# Meeting a Charged, Greasy Strand: A Nanobody Against an AMP-Binding Protein

Q: What chemical problem does this site pose?

A: The target is a bacterial AMP-binding protein, shown here as a sequence that may be a single domain. The site is an exposed strand flanked by a helix and loops, and greasy side chains alternate along it with charged ones. A binder has to cover the greasy spots without leaving charges unpaired. The binder here is a nanobody, numbered sequentially along the chain. All structures and binding effects described are computed estimates, which only experiments could confirm.

Target sequence: SSDLYASRLAAHLAARGVTNESIVGVLSERSPDMLIAVLAVLKAGGAYLPLDPAYPKERLSYMLKDSGASLLLTQPGCSAPNFSGETLEVDMTSLASEKAENQ

Starting nanobody: QVKLQESGGGLVQPGGSLRLSCASSVPDFSKYDMGWYRQAPGKQRELVAGISSSGTTEYADSVKGRFTISRDDAKNTVFLQMNSLTTEDTAVYYCNALLPLPGIRLHYWGQGTQVTVSS

Modelled complex:
Amino acid sequence: SSDLYASRLAAHLAARGVTNESIVGVLSERSPDMLIAVLAVLKAGGAYLPLDPAYPKERLSYMLKDSGASLLLTQPGCSAPNFSGETLEVDMTSLASEKAENQ
Amino acid sequence: QVKLQESGGGLVQPGGSLRLSCASSVPDFSKYDMGWYRQAPGKQRELVAGISSSGTTEYADSVKGRFTISRDDAKNTVFLQMNSLTTEDTAVYYCNALLPLPGIRLHYWGQGTQVTVSS
Repeated sequence: SSDLYASRLAAHLAARGVTNESIVGVLSERSPDMLIAVLAVLKAGGAYLPLDPAYPKERLSYMLKDSGASLLLTQPGCSAPNFSGETLEVDMTSLASEKAENQ
Repeated sequence: QVKLQESGGGLVQPGGSLRLSCASSVPDFSKYDMGWYRQAPGKQRELVAGISSSGTTEYADSVKGRFTISRDDAKNTVFLQMNSLTTEDTAVYYCNALLPLPGIRLHYWGQGTQVTVSS
């Protein structure tokens, strides 16, 4: 379910140090996966910065720098901008199967 | 904070050589898969060469036989030896550190170093 996937992703974000003072870029097309990513950031206590992959890469890089984002969430197939922080590439299929493999 | 710092780029004639270096401050460097990517104007960033934590290498078809990736885990550094350069190799080259985790892949990227191949 979407809530389960958001909770799993939130655990990864927390492990990477996301707190109520963190800004996390979310680079994703508008989709259910984007909503899961946004929910995960909120569950981890952070603030999200929505980033449209259709924007020029220079604009995306500026938005990340200007916001002070420390972490960027991306999806497979999204061309990422230049960003000096941590980037987490999230594959929702792999995330969905994570618990089944570790049980 | 974790940083990847590329060096060794510049202007070179066709047929020439360059050696790129990337100094890394990732914790436990030996556990990371390291790679070099490049991005030419108007194109998407593409993998050029990778070297796994165990030393297994891979190369884009366009650079096989001309480029060699290597790593020095004691110095937290990855290298790209680029021989027989052509104008098609002109791009910004980026260092990448990858740590696979359950359900996600953690990436760090350098700021890039410009390589220009021009007569």

Q: How does the starting design sit on the target?

A: In the model, CDR3 runs along the target's strand. The backbones of the binder's Arg105 and His107 pair with those of the target's Glu89 and Thr87, and the Arg105 side chain forms a salt bridge with Glu89. Between and beside them, the binder's Ile104, Leu106 and Tyr108 point their side chains at the target. From the framework, the binder's Tyr94 hydrogen-bonds to the target's Asn82. This design is the first reference.

## Where CDR3 runs along the strand

Q: Ile104 in CDR3 rests against the target's His12, Leu88 and Val90. What does Ile104Leu do?

A: The change is predicted to be harmless, with no real difference from the reference, which stays as it is. Leu104 still covers His12 and Leu88 but no longer reaches Val90. Leucine is as greasy as isoleucine, which probably keeps the balance even.

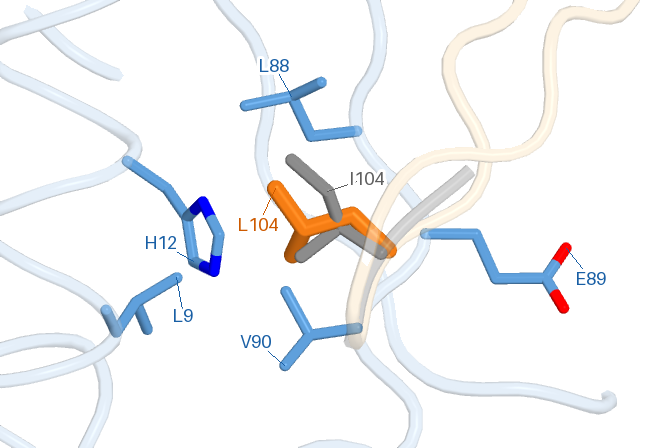
Close-up of Ile104Leu, with the old side chain in gray, the new one in orange and target residues including His12, Leu88 and Val90 in blue. Here and below, any dashes link polar atoms that lie close in one sampled model; the text follows the consensus of the predictions, so the two can differ.

Q: Tyr108, near the end of CDR3, hydrogen-bonds to the target's Arg16 and Glu86 and lies against Glu86. What follows from Tyr108His?

A: Predicted binding is essentially unchanged, and the reference is kept. His108 still lies against Glu86, though both hydrogen bonds are gone. Histidine is also aromatic and polar, which may be enough to compensate.

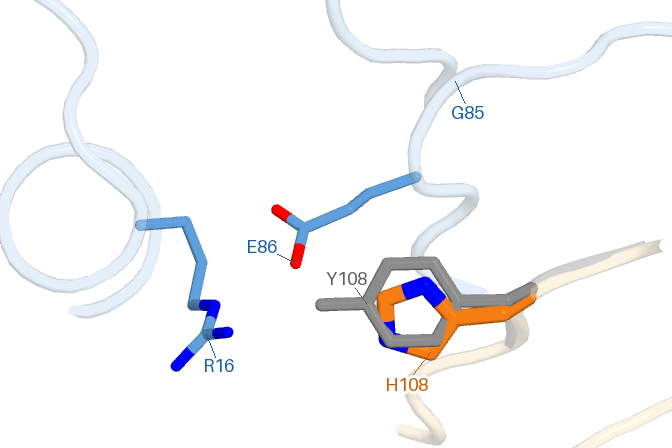
Close-up of Tyr108His with the target's Arg16, Gly85 and Glu86.

Q: Leu106 sits between those two positions and covers the target's Glu86 and Leu88. How does Leu106Ile compare?

A: This variant is about as likely to bind as the reference, by the model, so the reference stands. Ile106 keeps its contact with Leu88 and touches Arg16 instead of Glu86. The two side chains are similar in size and equally nonpolar, a likely reason for the tie.

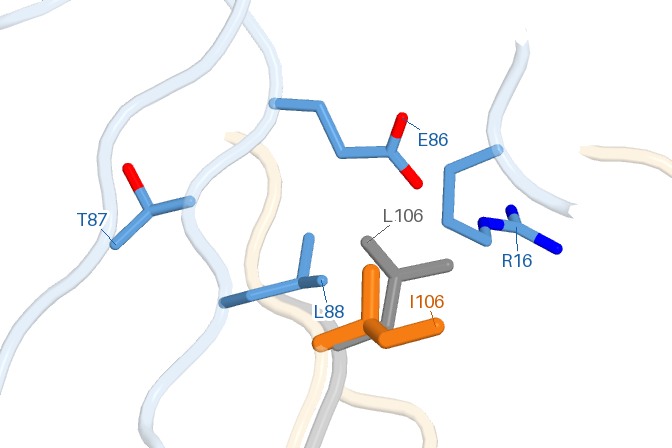
Close-up of Leu106Ile with the target's Arg16, Glu86, Thr87 and Leu88.

Q: What if the same Leu106, in contact with Glu86 and Leu88, gains a positive charge through Leu106Lys?

A: The change is predicted to be strongly harmful, and the reference is unchanged. The model finds no reliable placement for this variant, so there are no new contacts to read. A likely cost is setting a charged group where leucine met the greasy Leu88, even with Glu86 nearby.

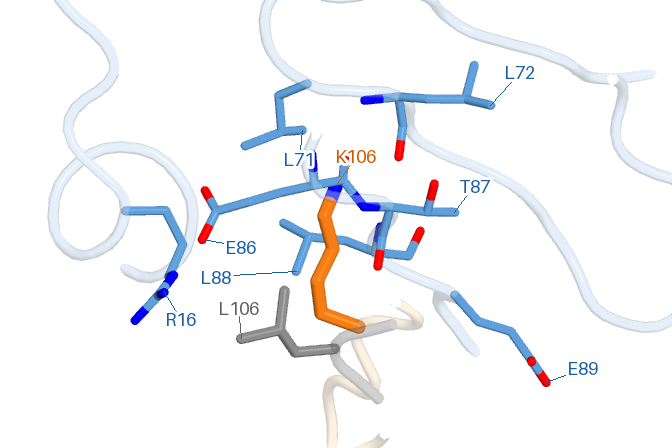
Close-up of Leu106Lys, laid onto the earlier design's pose, with target residues including Arg16, Glu86 and Leu88.

Q: Leu106Tyr puts a large aromatic ring where leucine touches Glu86 and Leu88. What happens?

A: Predicted binding is far weaker, and the reference remains. Again the variant has no dependable pose. Tyrosine is much bulkier than leucine or isoleucine, so lack of room is a plausible cause.

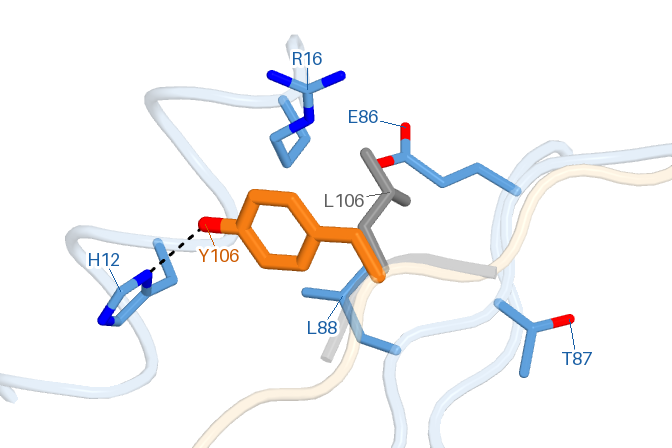
Close-up of Leu106Tyr with target residues including His12, Arg16, Glu86 and Leu88.

Q: Leu106Gln offers an uncharged polar side chain to the same Glu86 and Leu88. What is its effect?

A: By the model, this variant is much less likely to bind than the reference, which is retained. Its position on the target is too uncertain to list contacts. The polar amide is probably a poor substitute for a greasy side chain beside Leu88.

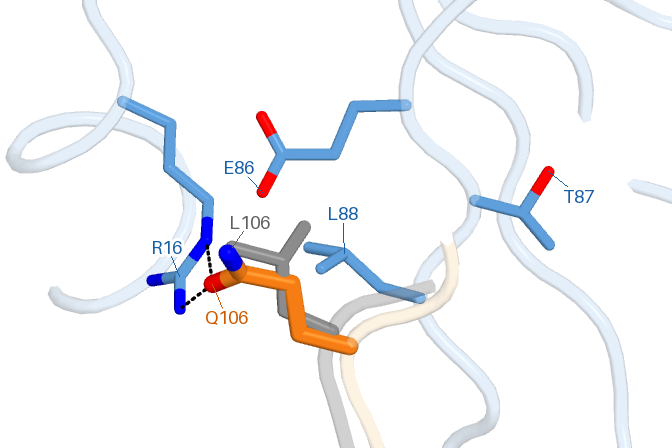
Close-up of Leu106Gln with the target's Arg16, Glu86, Thr87 and Leu88.

Q: Back at Tyr108, which bonds to Arg16 and Glu86, what does Tyr108Pro do?

A: The modelled interface deteriorates badly, and the reference holds. No trustworthy pose emerges. Proline has neither an aromatic ring nor a polar side-chain group, so it cannot replace what tyrosine offers here.

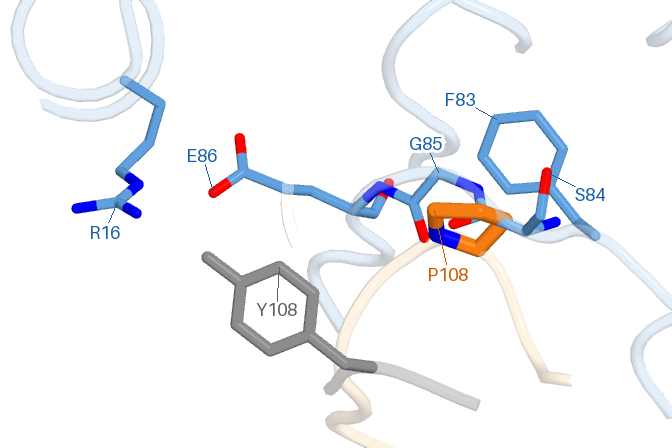
Close-up of Tyr108Pro, laid onto the earlier design's pose, with target residues including Arg16, Phe83 and Glu86.

Q: Tyr108Phe keeps the ring and removes only the hydroxyl. How does it fare?

A: It is predicted to be harmful, though less severely than the proline variant, and the reference stays. The model does not settle on a clear arrangement. Phenylalanine has no polar group for Arg16 or Glu86, which may explain the loss; histidine, which is tolerated here, still has one.

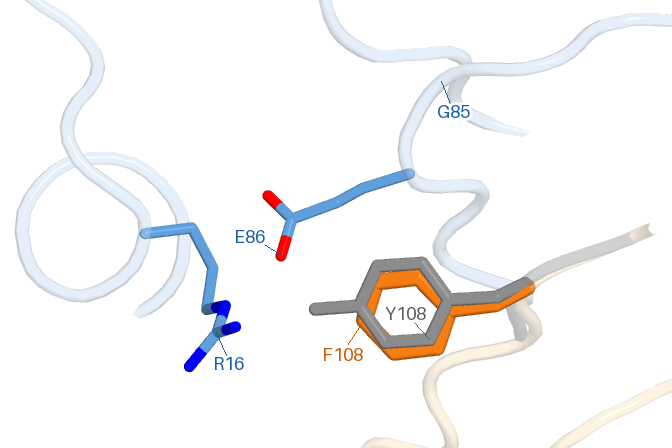
Close-up of Tyr108Phe, laid onto the earlier design's pose, with the target's Arg16, Gly85 and Glu86.

Q: Leu106Asn swaps the leucine over Glu86 and Leu88 for a shorter polar side chain. What is the result?

A: Predicted binding drops sharply, and the reference is not replaced. As with glutamine, the pose is too unsure to interpret. The shared amide group suggests that polarity is the problem here too.

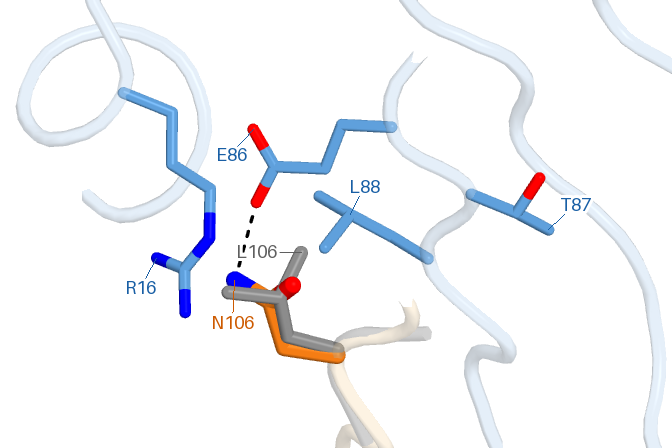
Close-up of Leu106Asn with the target's Arg16, Glu86, Thr87 and Leu88.

## CDR1 and the middle of the CDR3 contact

Q: Asp33 lies in CDR1 and has no lasting contact with the target. What does Asp33Glu change?

A: Very little: the variant is predicted to be harmless, and the reference carries on. Glu33 makes no lasting contact either. The charge is the same and the side chain only slightly longer, so a neutral result is unsurprising.

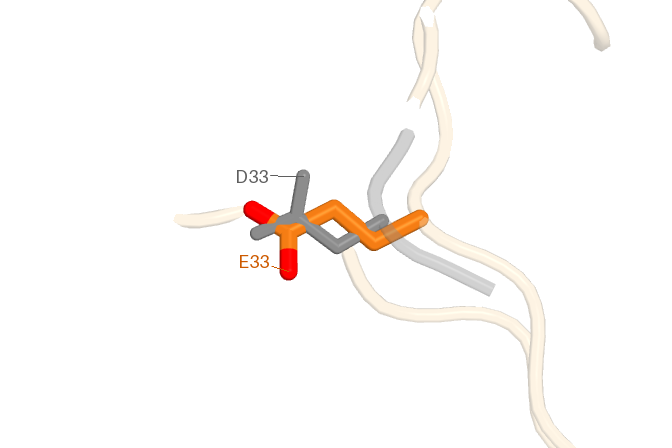
Close-up of Asp33Glu; no target residue is close enough to be drawn.

Q: Leu106Arg places a long, positively charged side chain where leucine covers Glu86 and Leu88. What does the model say?

A: The variant is far less likely to bind than the reference, which remains in place. Its contacts cannot be read with any confidence. As with lysine, a charge next to Leu88 is the probable difficulty, and the target's own Arg16 is also close.

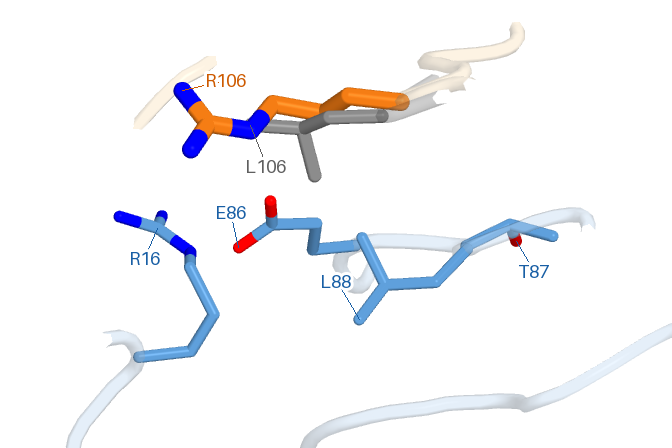
Close-up of Leu106Arg with the target's Arg16, Glu86, Thr87 and Leu88.

Q: Leu106Gly removes the side chain that touches Glu86 and Leu88 altogether. What is the outcome?

A: Predicted binding is plainly weaker, though the fall is smaller than with the charged or amide side chains. The reference is kept. The pose is unreliable, but glycine has no side chain with which to cover Leu88, a simple candidate for the cause.

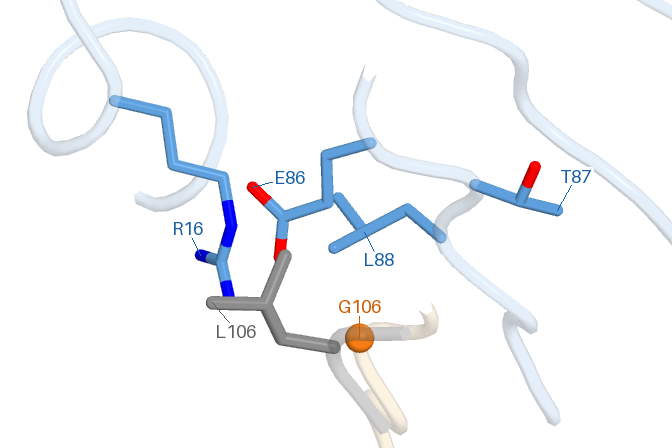
Close-up of Leu106Gly with the target's Arg16, Glu86, Thr87 and Leu88.

## The first half of CDR3

Q: Leu98, near the start of CDR3, makes no lasting contact with the target. What does Leu98Ala do?

A: The change is predicted to be helpful, a clear gain, and the variant with Ala98 becomes the new reference. Ala98 does not touch the target either, and the salt bridge between the binder's Arg105 and the target's Glu89 is lost. The contacts therefore do not explain the improvement.

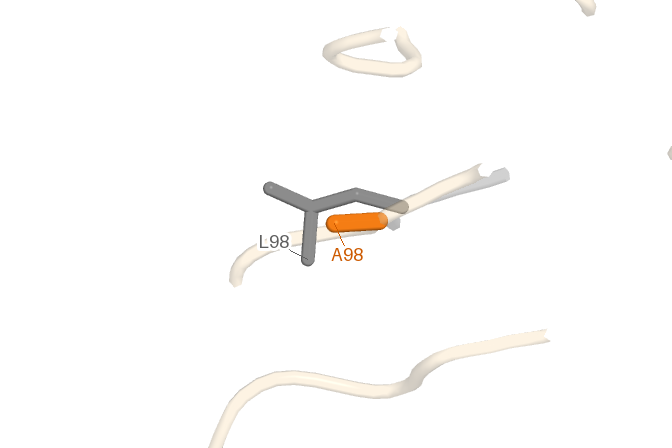
Close-up of Leu98Ala; no target residue is close enough to be drawn.

Q: With Ala98 in place, Pro102 bonds through its backbone to the target's His12 and lies against Glu98. What does Pro102Arg bring?

A: Predicted binding stays level, so the reference with Ala98 is unchanged. Arg102 keeps both contacts, while the neighbouring Gly103 loses its backbone pairing with the target's Asp91. Arginine's positive charge near Glu98 may offset that loss, though no salt bridge is seen.

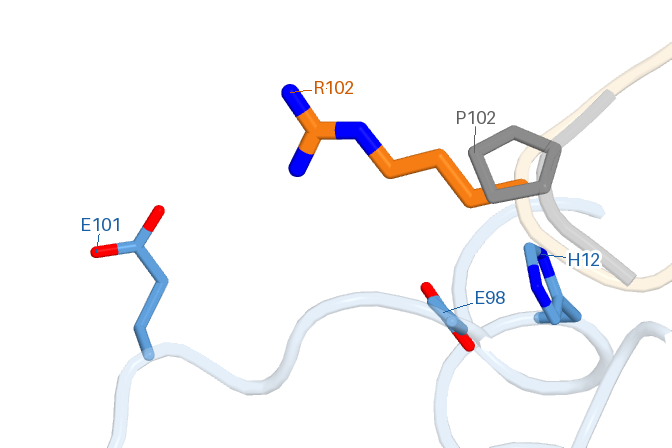
Close-up of Pro102Arg with the target's His12, Glu98 and Glu101.

Q: In the reference, Gly103 pairs backbone to backbone with the target's Asp91. What happens with Gly103Ala, which adds one methyl group?

A: The modelled interface deteriorates, and the reference is retained. Ala103 keeps the pairing and gains contacts with the target's Ser94 and Leu95, but the binder's Pro102 no longer touches Glu98. The added methyl may crowd this tight spot, although the contacts alone do not settle it.

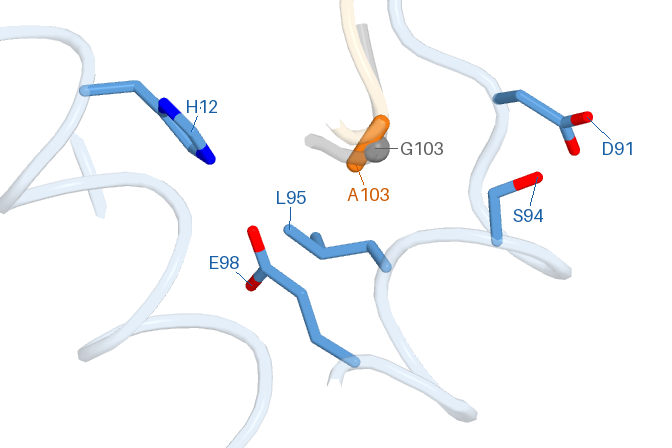
Close-up of Gly103Ala with target residues including His12, Asp91, Ser94 and Leu95.

## The second half of CDR3

Q: In the reference with Ala98, Tyr108 still bonds to Arg16 and Glu86. What does Tyr108Arg do?

A: The variant is less likely to bind, by the model, and the reference stands. Arg108 forms a salt bridge with Glu86, but the contact with Arg16 is gone, as is the hydrogen bond from the binder's Tyr94 to the target's Asn82. A second positive charge close to the target's Arg16 is a plausible penalty.

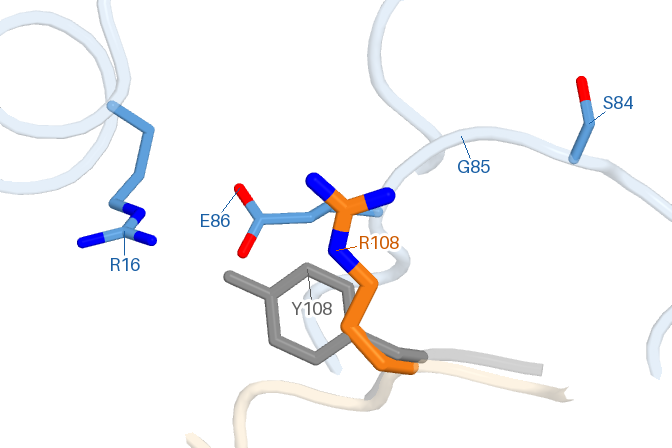
Close-up of Tyr108Arg with the target's Arg16, Ser84, Gly85 and Glu86.

Q: Leu106Gly has been seen against the starting design. How does it behave with Ala98 present, where Leu106 again covers Glu86 and Leu88?

A: Predicted binding is weaker here too, and the reference is kept. This time the pose can be read: Gly106 has only faint contact with Glu86, Thr87 and Leu88. The binder's Tyr94 loses its bond to Asn82, and Tyr108 its bond to Arg16. Losing the greasy side chain probably loosens the surroundings as well.

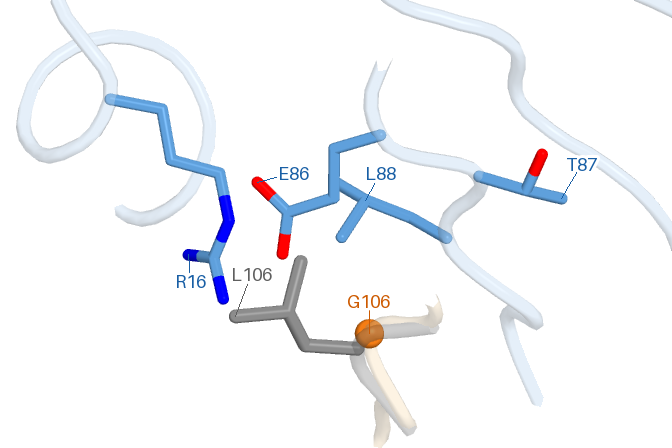
Close-up of Leu106Gly, in the design with Ala98, with the target's Arg16, Glu86, Thr87 and Leu88.

Q: Ile104 covers the target's His12, Leu88 and Val90. What does Ile104Val do in the design with Ala98?

A: The modelled interface improves clearly, and the variant becomes the reference. Val104 keeps all three contacts with a slightly smaller side chain. It may simply fit a little better, but the contact pattern is the same as before and does not account for the gain.

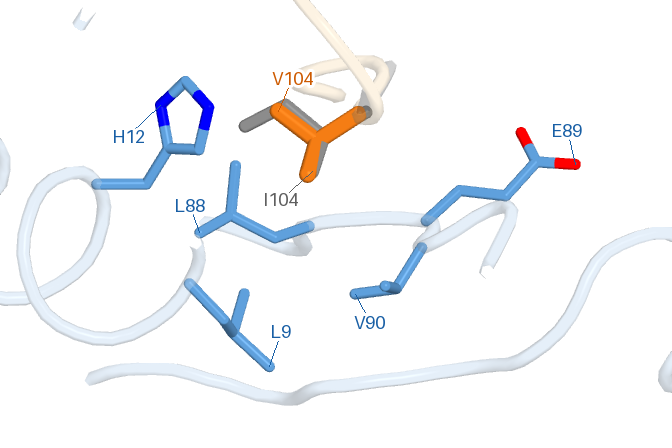
Close-up of Ile104Val with target residues including His12, Leu88 and Val90.

Q: Which design is best overall?

A: It is Leu98Ala/Ile104Val, with predicted binding much stronger than that of the starting design. Confidence in its modelled interface is only moderate.

Final design: QVKLQESGGGLVQPGGSLRLSCASSVPDFSKYDMGWYRQAPGKQRELVAGISSSGTTEYADSVKGRFTISRDDAKNTVFLQMNSLTTEDTAVYYCNAALPLPGVRLHYWGQGTQVTVSS

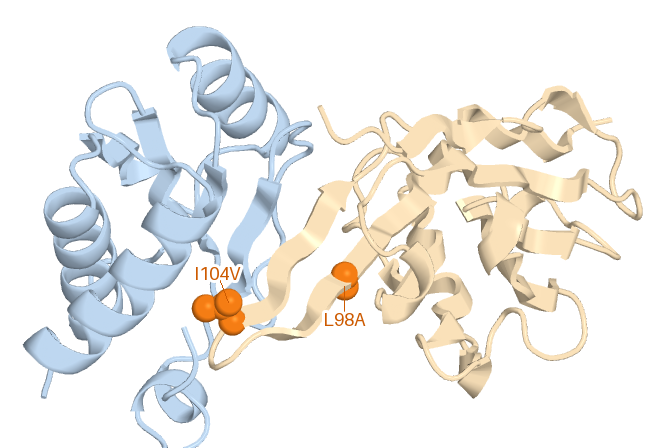
The whole final complex, with the target in pale blue, the binder in pale orange and the side chains that differ from the start as orange spheres.

## What this target wants from a binder

Q: Which positions carry the interface, and what does each need?

A: The predictions favor a CDR3 that pairs with the target's strand through its backbone and turns greasy side chains toward Leu88 and Val90. Position 106 is the most demanding. Leucine and isoleucine are equivalent there, while lysine, arginine, glutamine, asparagine and tyrosine are all heavily penalized, and glycine clearly so. It calls for a mid-sized, nonpolar side chain.

Position 104 also favors a compact aliphatic residue. Valine is preferred over isoleucine, at least alongside Ala98, and leucine matched isoleucine in the starting design. Position 108, facing Arg16 and Glu86, favors an aromatic ring that carries a polar group: tyrosine or histidine, rather than phenylalanine, proline or arginine.

Q: What about the rest of the binder?

A: Glycine is favored over alanine at position 103, where space may be short. Position 102 accepts proline or arginine, and its backbone bond to His12 persists with both. Asp33 and Glu33 are interchangeable. Alanine at position 98 is predicted to help without touching the target, for reasons the contacts leave open. Arg105, His107 and Tyr94 are never varied, so their contacts with Glu89, Thr87 and Asn82 describe the model without showing what those positions require.

Q: What should a designer avoid?

A: The predictions advise against putting charge, amides or a bulky ring beside Leu88, and against adding positive charge near the target's Arg16. They also caution against judging a change by its contacts alone: the Tyr108Arg variant gains a salt bridge and is still predicted to bind less well, while Leu98Ala loses one and is predicted to bind better.